# Computed binder changes against a peptidase inhibitor family I36 protein

The target is a peptidase inhibitor family I36 protein from *Actinomadura*; the sequence shown may be one domain of it.

Target sequence: MRNKLTRATARAAVLGASAALAAAAAPAAFAQDTAPAEGARVCVLKAGGGADCGSAAQRAAAGPWAIKVYQHPYYEGAEVTFYLPNGVSKCSGPFDVEYPYNIAHNDFWDNRISSVQSNDATNCNIKLYDGHDLTANQRGSTGFADYCRRLSQPSTCLYHTDPKNKAFDNVASSFIIS

Starting design, a 70-residue minibinder: MKIELPPDVTAEEFKEFLREQLEKNKISKELFEEVMNPKVMERVLRRNREYNMLIVLDEDTGILYQKPKQ

Predicted structure:
């Protein structure tokens, strides 16, 4: 009865492997289903503004991703992926305030965005503002961008509104996804 | 100086325009590669038709954008 060890005590061996290996490997376990580290945040947009960030439940319930923002140029470094809410497959239009988002003053991401990327399937884009709560402040705002590999160089960006040639690297404190 | 492409520009005309501007060093390689992606180009040209938009290149800045024809 070789299989008794697999059912009774090997559940401990299988569980023991999981328990012992989990203890040894938990922080570096390649357990990619844990809460995202600061380097990879996931947020689900809310139609009234803001987002629900940081939980696995948001991924299961969300529509497609709309926009990614990145810490460094060329879509590198830490990132946030913004998903459309449940039941929404596309942004509605290129010129409205559909999903406003304010970066909190203490958030790592305040004044940290260097590149942005949209999902072609969702027809979404992003307009960045210097100040919090869609306030223009000193640098104002960008046009609505589909892509921008280097916010320091607007010529690396694809806009669908006149961008006014504004360098916006590490400037944004709020934005509109639309 | 701004170059405007009409709302009905075709994909082939737009690709030819982009290649010419890259060769003349009027747009960045980064922008060229992004827009030459077939899904991106389809999205841009669809937006032109749906919203009657122009494609604009500002030659002085190398910025490519769309705007309503008016």
């Amino acid at each position: 009865m070789r299989n008794k060890l697999t059912r009774a005590t090997a559940r401990a061996a299988v569980l023991g492997a999981s328990a012992a290996l989990a203890a040894a490997a938990a922080p570096a376990a390649f357990a990619q289903d844990t809460a995202p580290a600061e380097g990879a945040r996931v947020c689900v947009l809310k139609a009234g503004g803001g987002a629900d960030c940081g939980s696995a439940a948001q991924r299961a319930a969300a529509g497609p991703w709309a926009i990614k923002v990145y810490q460094h140029p060329y879509y590198e470094g830490a990132e946030v992926t913004f998903y459309l809410p449940n039941g929404v497959s596309k942004c509605s239009g290129p010129f409205d305030v559909e999903y406003p988002y304010n970066i909190a003053h203490n958030d790592f991401w305040d004044n940290r965005i260097s590149s942005v990327q949209s999902n072609d399937a969702t027809n979404c884009n992003i307009k960045l503002y210097d100040g919090h709560d869609l306030t223009a402040n000193q640098r104002g705002s960008t046009g609505f961008a589909d892509y921008c590999r280097r916010l320091s160089q607007p010529s690396t960006c694809l806009y669908h509104t006149d961008p006014k040639n504004k360098a916006f690297d590490n400037v944004a404190s709020s934005f509109i996804i639309s | 100086m701004k170059i405007e492409l009409p709302p009905d520009v075709t994909a082939e005309e737009f690709k030819e325009f982009l290649r010419e501007q890259l060769e003349k060093n009027k747009i960045s390689k980064e922008l060229f590669e992004e827009v030459m992606n077939p899904k991106v180009m389809e999205r841009v040209l669809r937006r032109n038709r749906e919203y009657n938009m122009l494609i604009v290149l500002d030659e002085d800045t190398g910025i490519l954008y769309q705007k309503p024809k008016q």

All structures and binding outcomes here were computed, not measured, and any of them could be wrong.

## 1. E30→D + R43→I

This trial made two changes to the starting design: E30→D on helix 2 and R43→I on helix 3. Together they were predicted to impair binding, so E30 and R43 stayed. In the starting design, E30 hydrogen-bonded to the target's Y74 and paired with its R150, while R43 formed salt bridges with the target's D120 and D146. The variant had no reliable modelled pose, so its new contacts can't be read. A likely factor is isoleucine's lack of charge opposite those two acids.

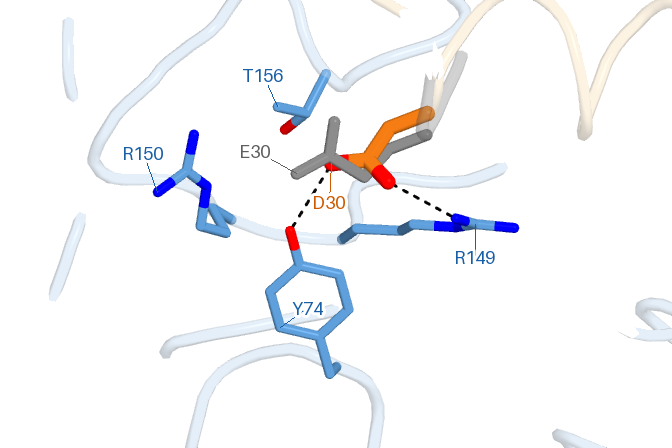
Close-up of E30→D, with the old side chain in gray, the new one in orange and the target's Y74, R149, R150 and T156 in blue. In every panel, a dashed line is a polar contact in that particular model; the discussion ignores those that don't recur across predictions.

## 2. E33→M + L54→V

The next pair was E33→M on helix 2 and L54→V on strand 2. The variant was a better predicted binder and became the best design so far. E33 had formed a salt bridge with the target's R149, and M33 held no steady contact in its place. Residue 54 touched nothing on the target before or after. Elsewhere, the binder's I63 began packing on Y159, but the contacts don't really explain the gain, and the two changes can't be separated.

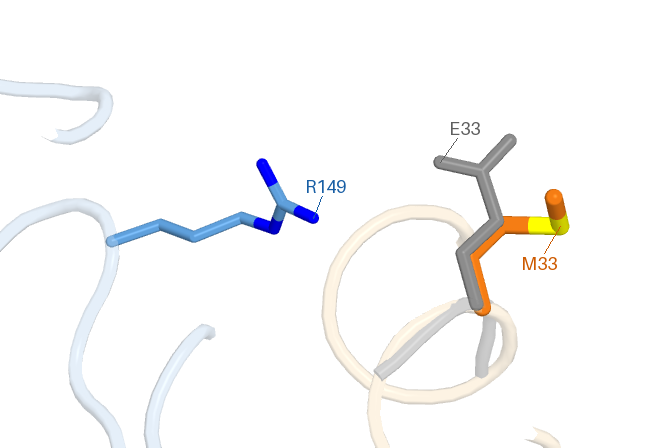
Close-up of E33→M, with the target's R149.

## 3. E30→D + E34→I

Here E30→D returned, this time with E34→I, one helical turn further along helix 2. The pair was predicted to improve binding, and both changes were carried forward. D30 kept the hydrogen bond to the target's Y74 and formed a salt bridge with R149. At position 34, glutamate had hydrogen-bonded to Y75 and paired with R149; isoleucine gave that up to pack on Y147, R149 and L158. Some contacts at strand 3 were lost, including a backbone pairing between Q66 and Y159. The greasy side chain probably suits L158 better than a charged one, although the trial doesn't isolate it.

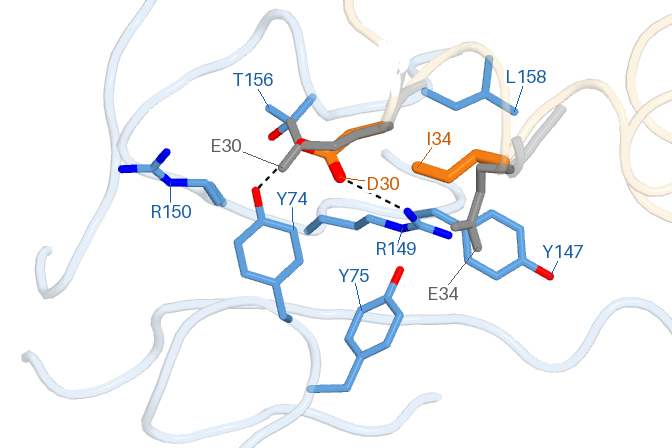
Close-up of E30→D and E34→I, with the target's Y74, Y75, Y147, R149, R150, T156 and L158.

## 4. S28→E + I34→M

S28→E, in the loop before helix 2, was combined with I34→M. Predicted affinity was lower, so S28 and I34 remained. E28 still hydrogen-bonded to the target's S155 and also packed against it. M34 stayed against Y147 and R149 but no longer reached L158, and D30 lost its packing on T156. The missing contact with L158 may have contributed, but either change could be responsible.

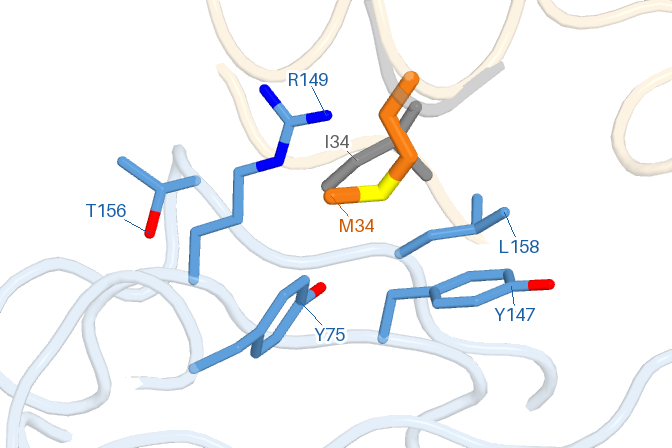
Close-up of I34→M, with the target's Y75, Y147, R149, T156 and L158.

## 5. S28→A + T61→V

Two loop positions changed in this trial, S28→A and T61→V. The combination was computed to be strongly unfavorable, and neither change was kept. In the best design so far, the S28 side chain hydrogen-bonded to the backbone of the target's S155, while T61 packed on N165. No trustworthy pose emerged for the variant. Alanine has no hydroxyl with which to replace the serine's hydrogen bond, a plausible part of the loss, though T61→V may also have mattered.

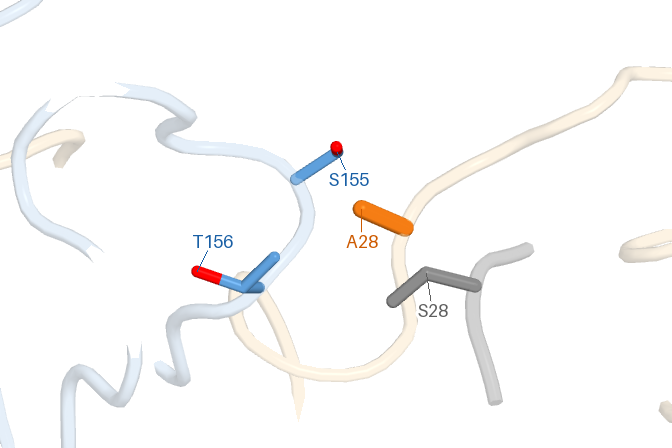
Close-up of S28→A, with the variant laid onto the earlier design's pose and the target's S155 and T156 shown.

## 6. L31→W

A single change, L31→W, was made on helix 2. It was predicted to be highly damaging, so the leucine stayed. L31 packed on the target's L158, and the tryptophan variant gave no dependable pose to compare. With nothing else altered, the predicted loss belongs to this substitution. Tryptophan is much larger than leucine and probably doesn't fit in the space available beside L158.

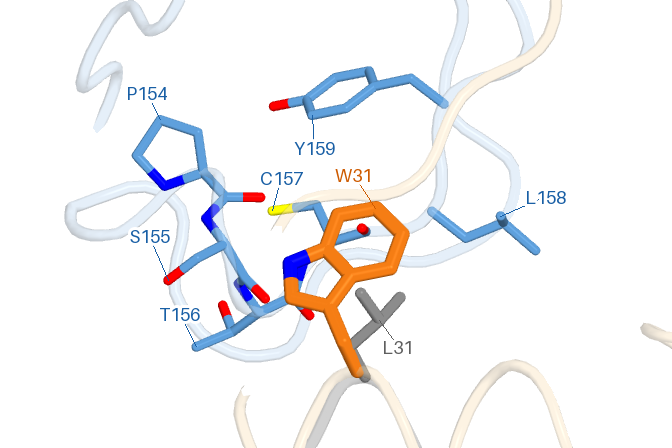
Close-up of L31→W, with the variant laid onto the earlier design's pose and the target's P154, S155, T156, C157, L158 and Y159 shown.

## 7. M33→E + E50→K + Q66→M

Three changes came together: M33→E on helix 2, which restored the original residue, E50→K on helix 3 and Q66→M on strand 3. The result was a better predicted binder, and all three were carried forward. E33 regained its salt bridge with the target's R149. K50, like E50, made no steady contact, and M66 packed on H160 as Q66 had. Nearby, R47 gained a hydrogen bond to H160 and Y51 one to the backbone of S92. The reverse change at position 33 had also accompanied a gain, so the credit can't be assigned.

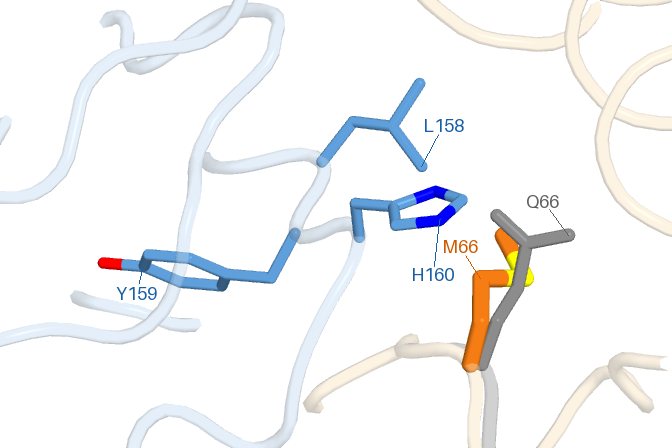
Close-up of Q66→M, with the target's L158, Y159 and H160.

## 8. N37→I + M66→Q

N37→I, in the loop between helices 2 and 3, was tested with M66→Q. The pair was predicted to impair binding, leaving N37 and M66 in place. Q66 actually gained contacts: a hydrogen bond to the target's H160 and a backbone pairing with Y159. Position 37 had no steady contact in either form. R43 stopped packing on D120, and Y51 lost its hydrogen bond to the backbone of S92, but these contacts don't clearly account for the result.

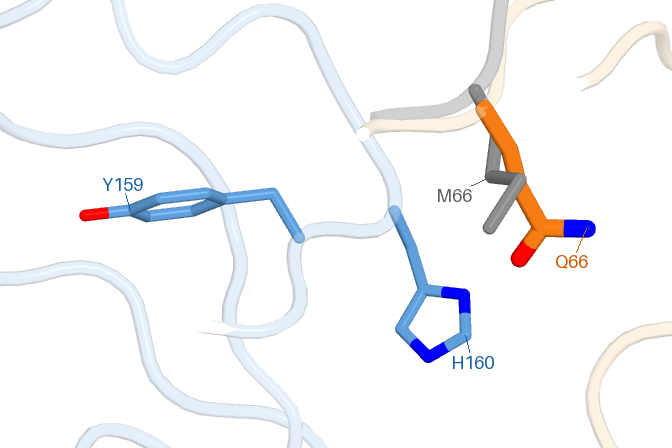
Close-up of M66→Q, with the old binder laid onto the new pose and the target's Y159 and H160 shown.

## 9. L64→D + M66→A

Strand 3 took both changes here, L64→D and M66→A. Predicted affinity was far lower, and the best design so far was unchanged. L64 had lightly touched the target's C157, L158 and Y159, while M66 packed on H160. The variant's pose was too uncertain to show what replaced those contacts. A charged aspartate is probably a poor neighbor for L158, although the shortened side chain at 66 may also have contributed.

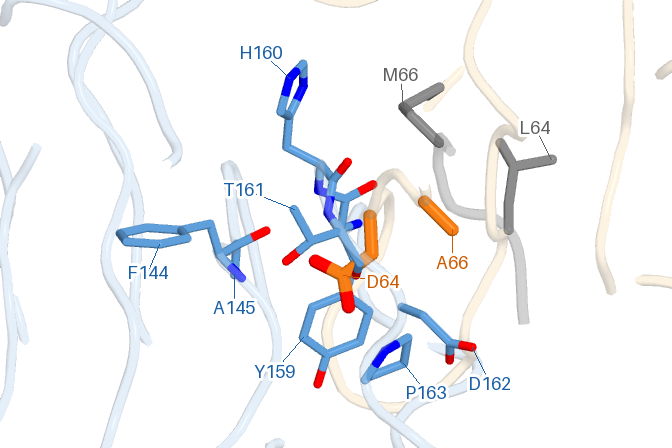
Close-up of L64→D and M66→A, with the variant laid onto the earlier design's pose and the target's F144, A145, Y159, H160, T161, D162 and P163 shown.

## 10. E23→K

Helix 1 received one change, E23→K. It was predicted to be tolerated, with binding about the same, and E23 was retained. Neither side chain had a steady contact with the target. Reversing the charge so far from the interface probably had little to act on.

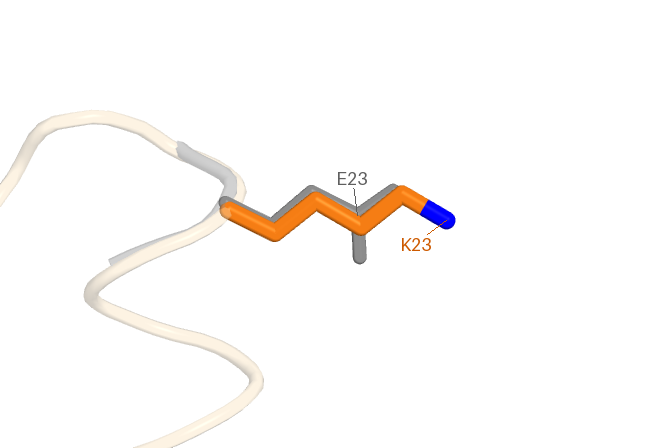
Close-up of E23→K, where no target residue is close enough to be drawn.

## 11. R47→M + T61→I + M66→I

This trial joined R47→M on helix 3, T61→I in a loop and M66→I on strand 3. The variant was a much poorer predicted binder, and none of the changes was kept. R47 had hydrogen-bonded to the target's N123 and H160 and formed a salt bridge with D146; M47 kept only packing on H160. I61 still packed on N165, and I66 on H160. The whole binder also shifted, and Y51 lost its contacts with S92 and P94. Methionine can't replace arginine's polar contacts, a likely but not isolated cause.

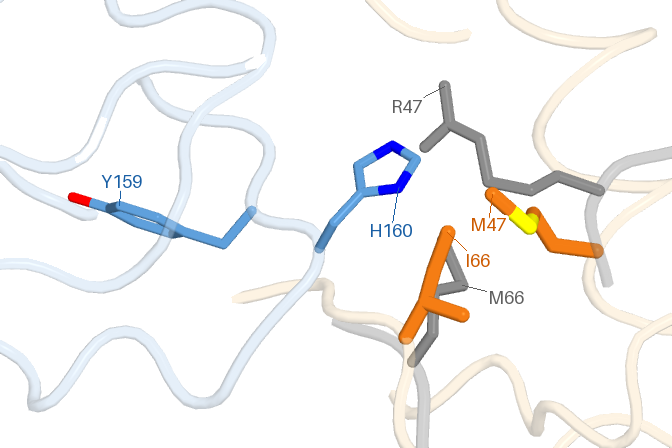
Close-up of R47→M and M66→I, with the old binder laid onto the new pose and the target's Y159 and H160 shown.

## 12. R43→Q + R47→L

Both changes fell on helix 3: R43→Q and R47→L. They were computed to be unfavorable together, so both arginines stayed. Q43 only grazed the target's D120, N123 and D146, where R43 had made salt bridges with the two acids and a hydrogen bond to S118. L47 was left with a light touch on H160. Removing two positive charges that faced acidic residues probably weakened the predicted interface.

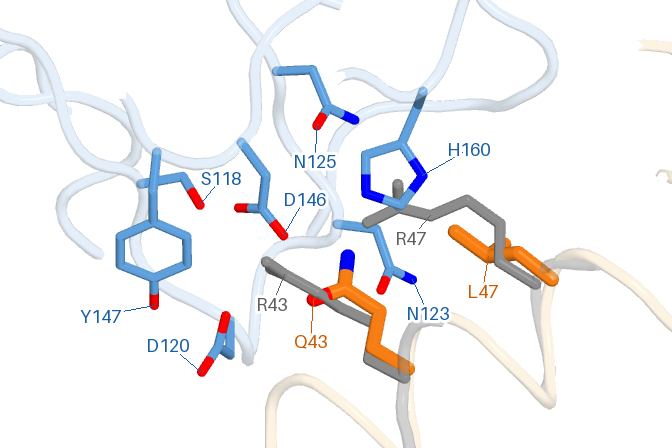
Close-up of R43→Q and R47→L, with the target's S118, D120, N123, N125, D146, Y147 and H160.

## 13. V9→T + M66→Q

V9→T, in a loop near the start of the binder, accompanied another M66→Q. Predicted binding was about the same, and V9 and M66 were retained. Residue 9 made no steady contact in either form. Q66 kept its packing on the target's H160 and added a backbone pairing with Y159, while R47 and Y51 each lost a hydrogen bond. Glutamine at 66 therefore looks tolerable in this pairing, which casts more suspicion on N37→I in trial 8 without proving it.

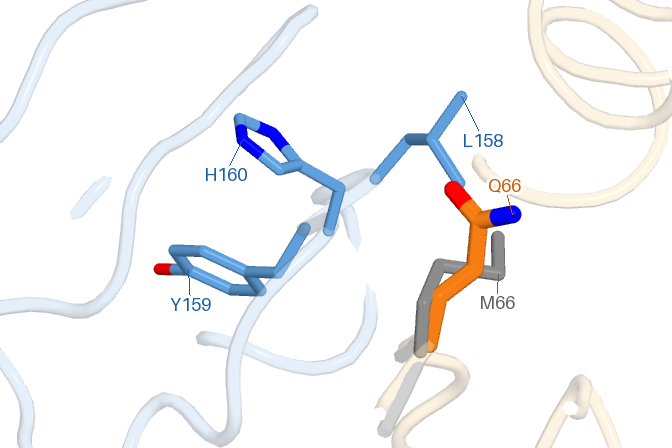
Close-up of M66→Q, with the target's L158, Y159 and H160.

## 14. R43→E + Y51→A + L64→F

Three changes were combined: R43→E and Y51→A on helix 3, and L64→F on strand 3. They were predicted to be severely damaging, and the best design so far stood. R43 had paired with the target's D120 and D146, Y51 had packed on P94 and hydrogen-bonded to the backbone of S92, and L64 had made only light contact. The variant settled into no believable pose. Glutamate would put a negative charge near two others, a probable source of repulsion, but the other changes may share the blame.

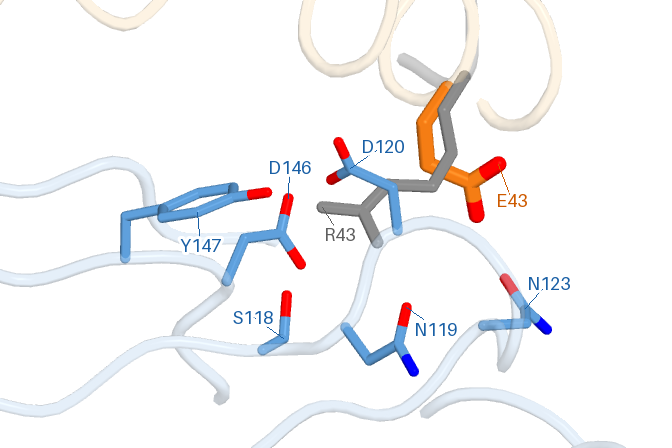
Close-up of R43→E, with the variant laid onto the earlier design's pose and the target's S118, N119, D120, N123 and D146 shown along with Y147.

## 15. N48→S

One residue changed on helix 3, N48→S. It was predicted to be advantageous and was carried forward into a new best design. Neither asparagine nor serine had a steady contact with the target. Around it, R47 gained hydrogen bonds to N125 and to the backbone of N123 but lost its salt bridge with D146. I63 packed on Y159 again, while Y51 gave up its contacts with S92 and P94. This mixture of gains and losses doesn't explain the improvement, though the change itself was isolated.

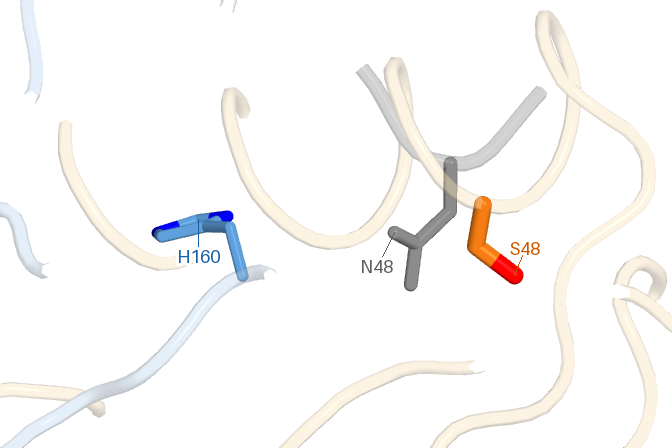
Close-up of N48→S, with the target's H160.

## 16. I34→E + N37→M + M41→L

The changes were I34→E on helix 2, N37→M in the following loop and M41→L on helix 3. The variant was predicted to bind far less well, so all three were dropped. E34 recovered the starting design's hydrogen bond to the target's Y75 and salt bridge with R149, but lost the packing on L158. N37's faint touch on D120 disappeared, and residue 41 made no steady contact either way. The result is consistent with a greasy side chain suiting position 34, but the other two changes prevent a firm conclusion.

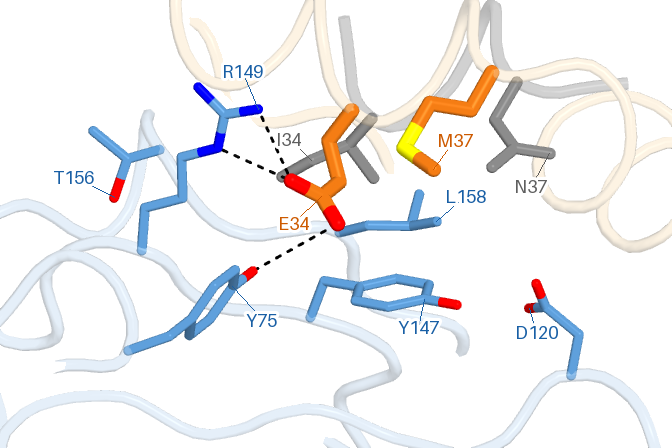
Close-up of I34→E and N37→M, with the target's Y75, D120, Y147, R149, T156 and L158.

## The final design

The best design overall came from trial 15 and was predicted to bind far better than the starting design. It differs by E30→D, E34→I, N48→S, E50→K, L54→V and Q66→M.

Final design: MKIELPPDVTAEEFKEFLREQLEKNKISKDLFEIVMNPKVMERVLRRSRKYNMVIVLDEDTGILYMKPKQ

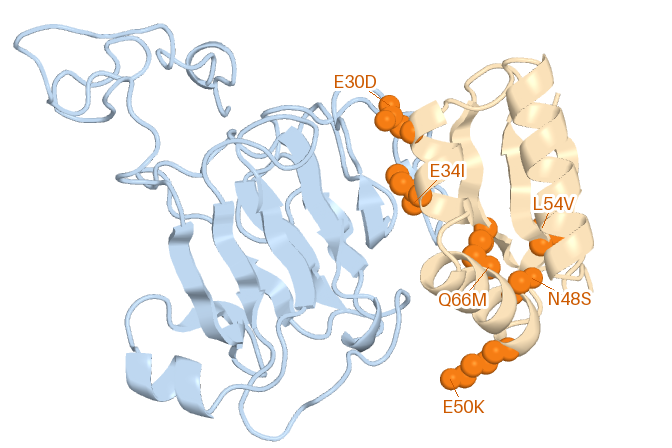
The whole final complex, with the target in pale blue, the binder in pale orange and the side chains that differ from the start as orange spheres.

## What this target wants from a binder

The predictions favor a helix 2 that offers both greasy and acidic side chains. Around the target's L158, leucine at binder position 31 was clearly preferred to tryptophan, and isoleucine at 34 fared better than methionine or glutamate, though always alongside other changes. Aspartate at 30 can serve Y74 and R149. Glutamate at 33 can also pair with R149, but designs improved both when it left and when it returned, so its value is unsettled.

On helix 3, the predictions favor arginine at 43, facing D120 and D146, and at 47, near N123, N125 and H160. Every variant that replaced either arginine scored worse, although never with a single change. Serine at 48 was favored on its own, for reasons the contacts don't reveal.

In the loop before helix 2, serine at 28 is the safer choice beside S155. On strand 3, position 66 seems to accept methionine or glutamine against H160, while leucine at 64 is best left alone. Overall, the predictions advise against oversized side chains next to L158, acidic ones facing D120 and D146, and loss of the arginines' polar contacts. Positions away from the target may be freer, as 23 was, but N48→S shows that they can still matter.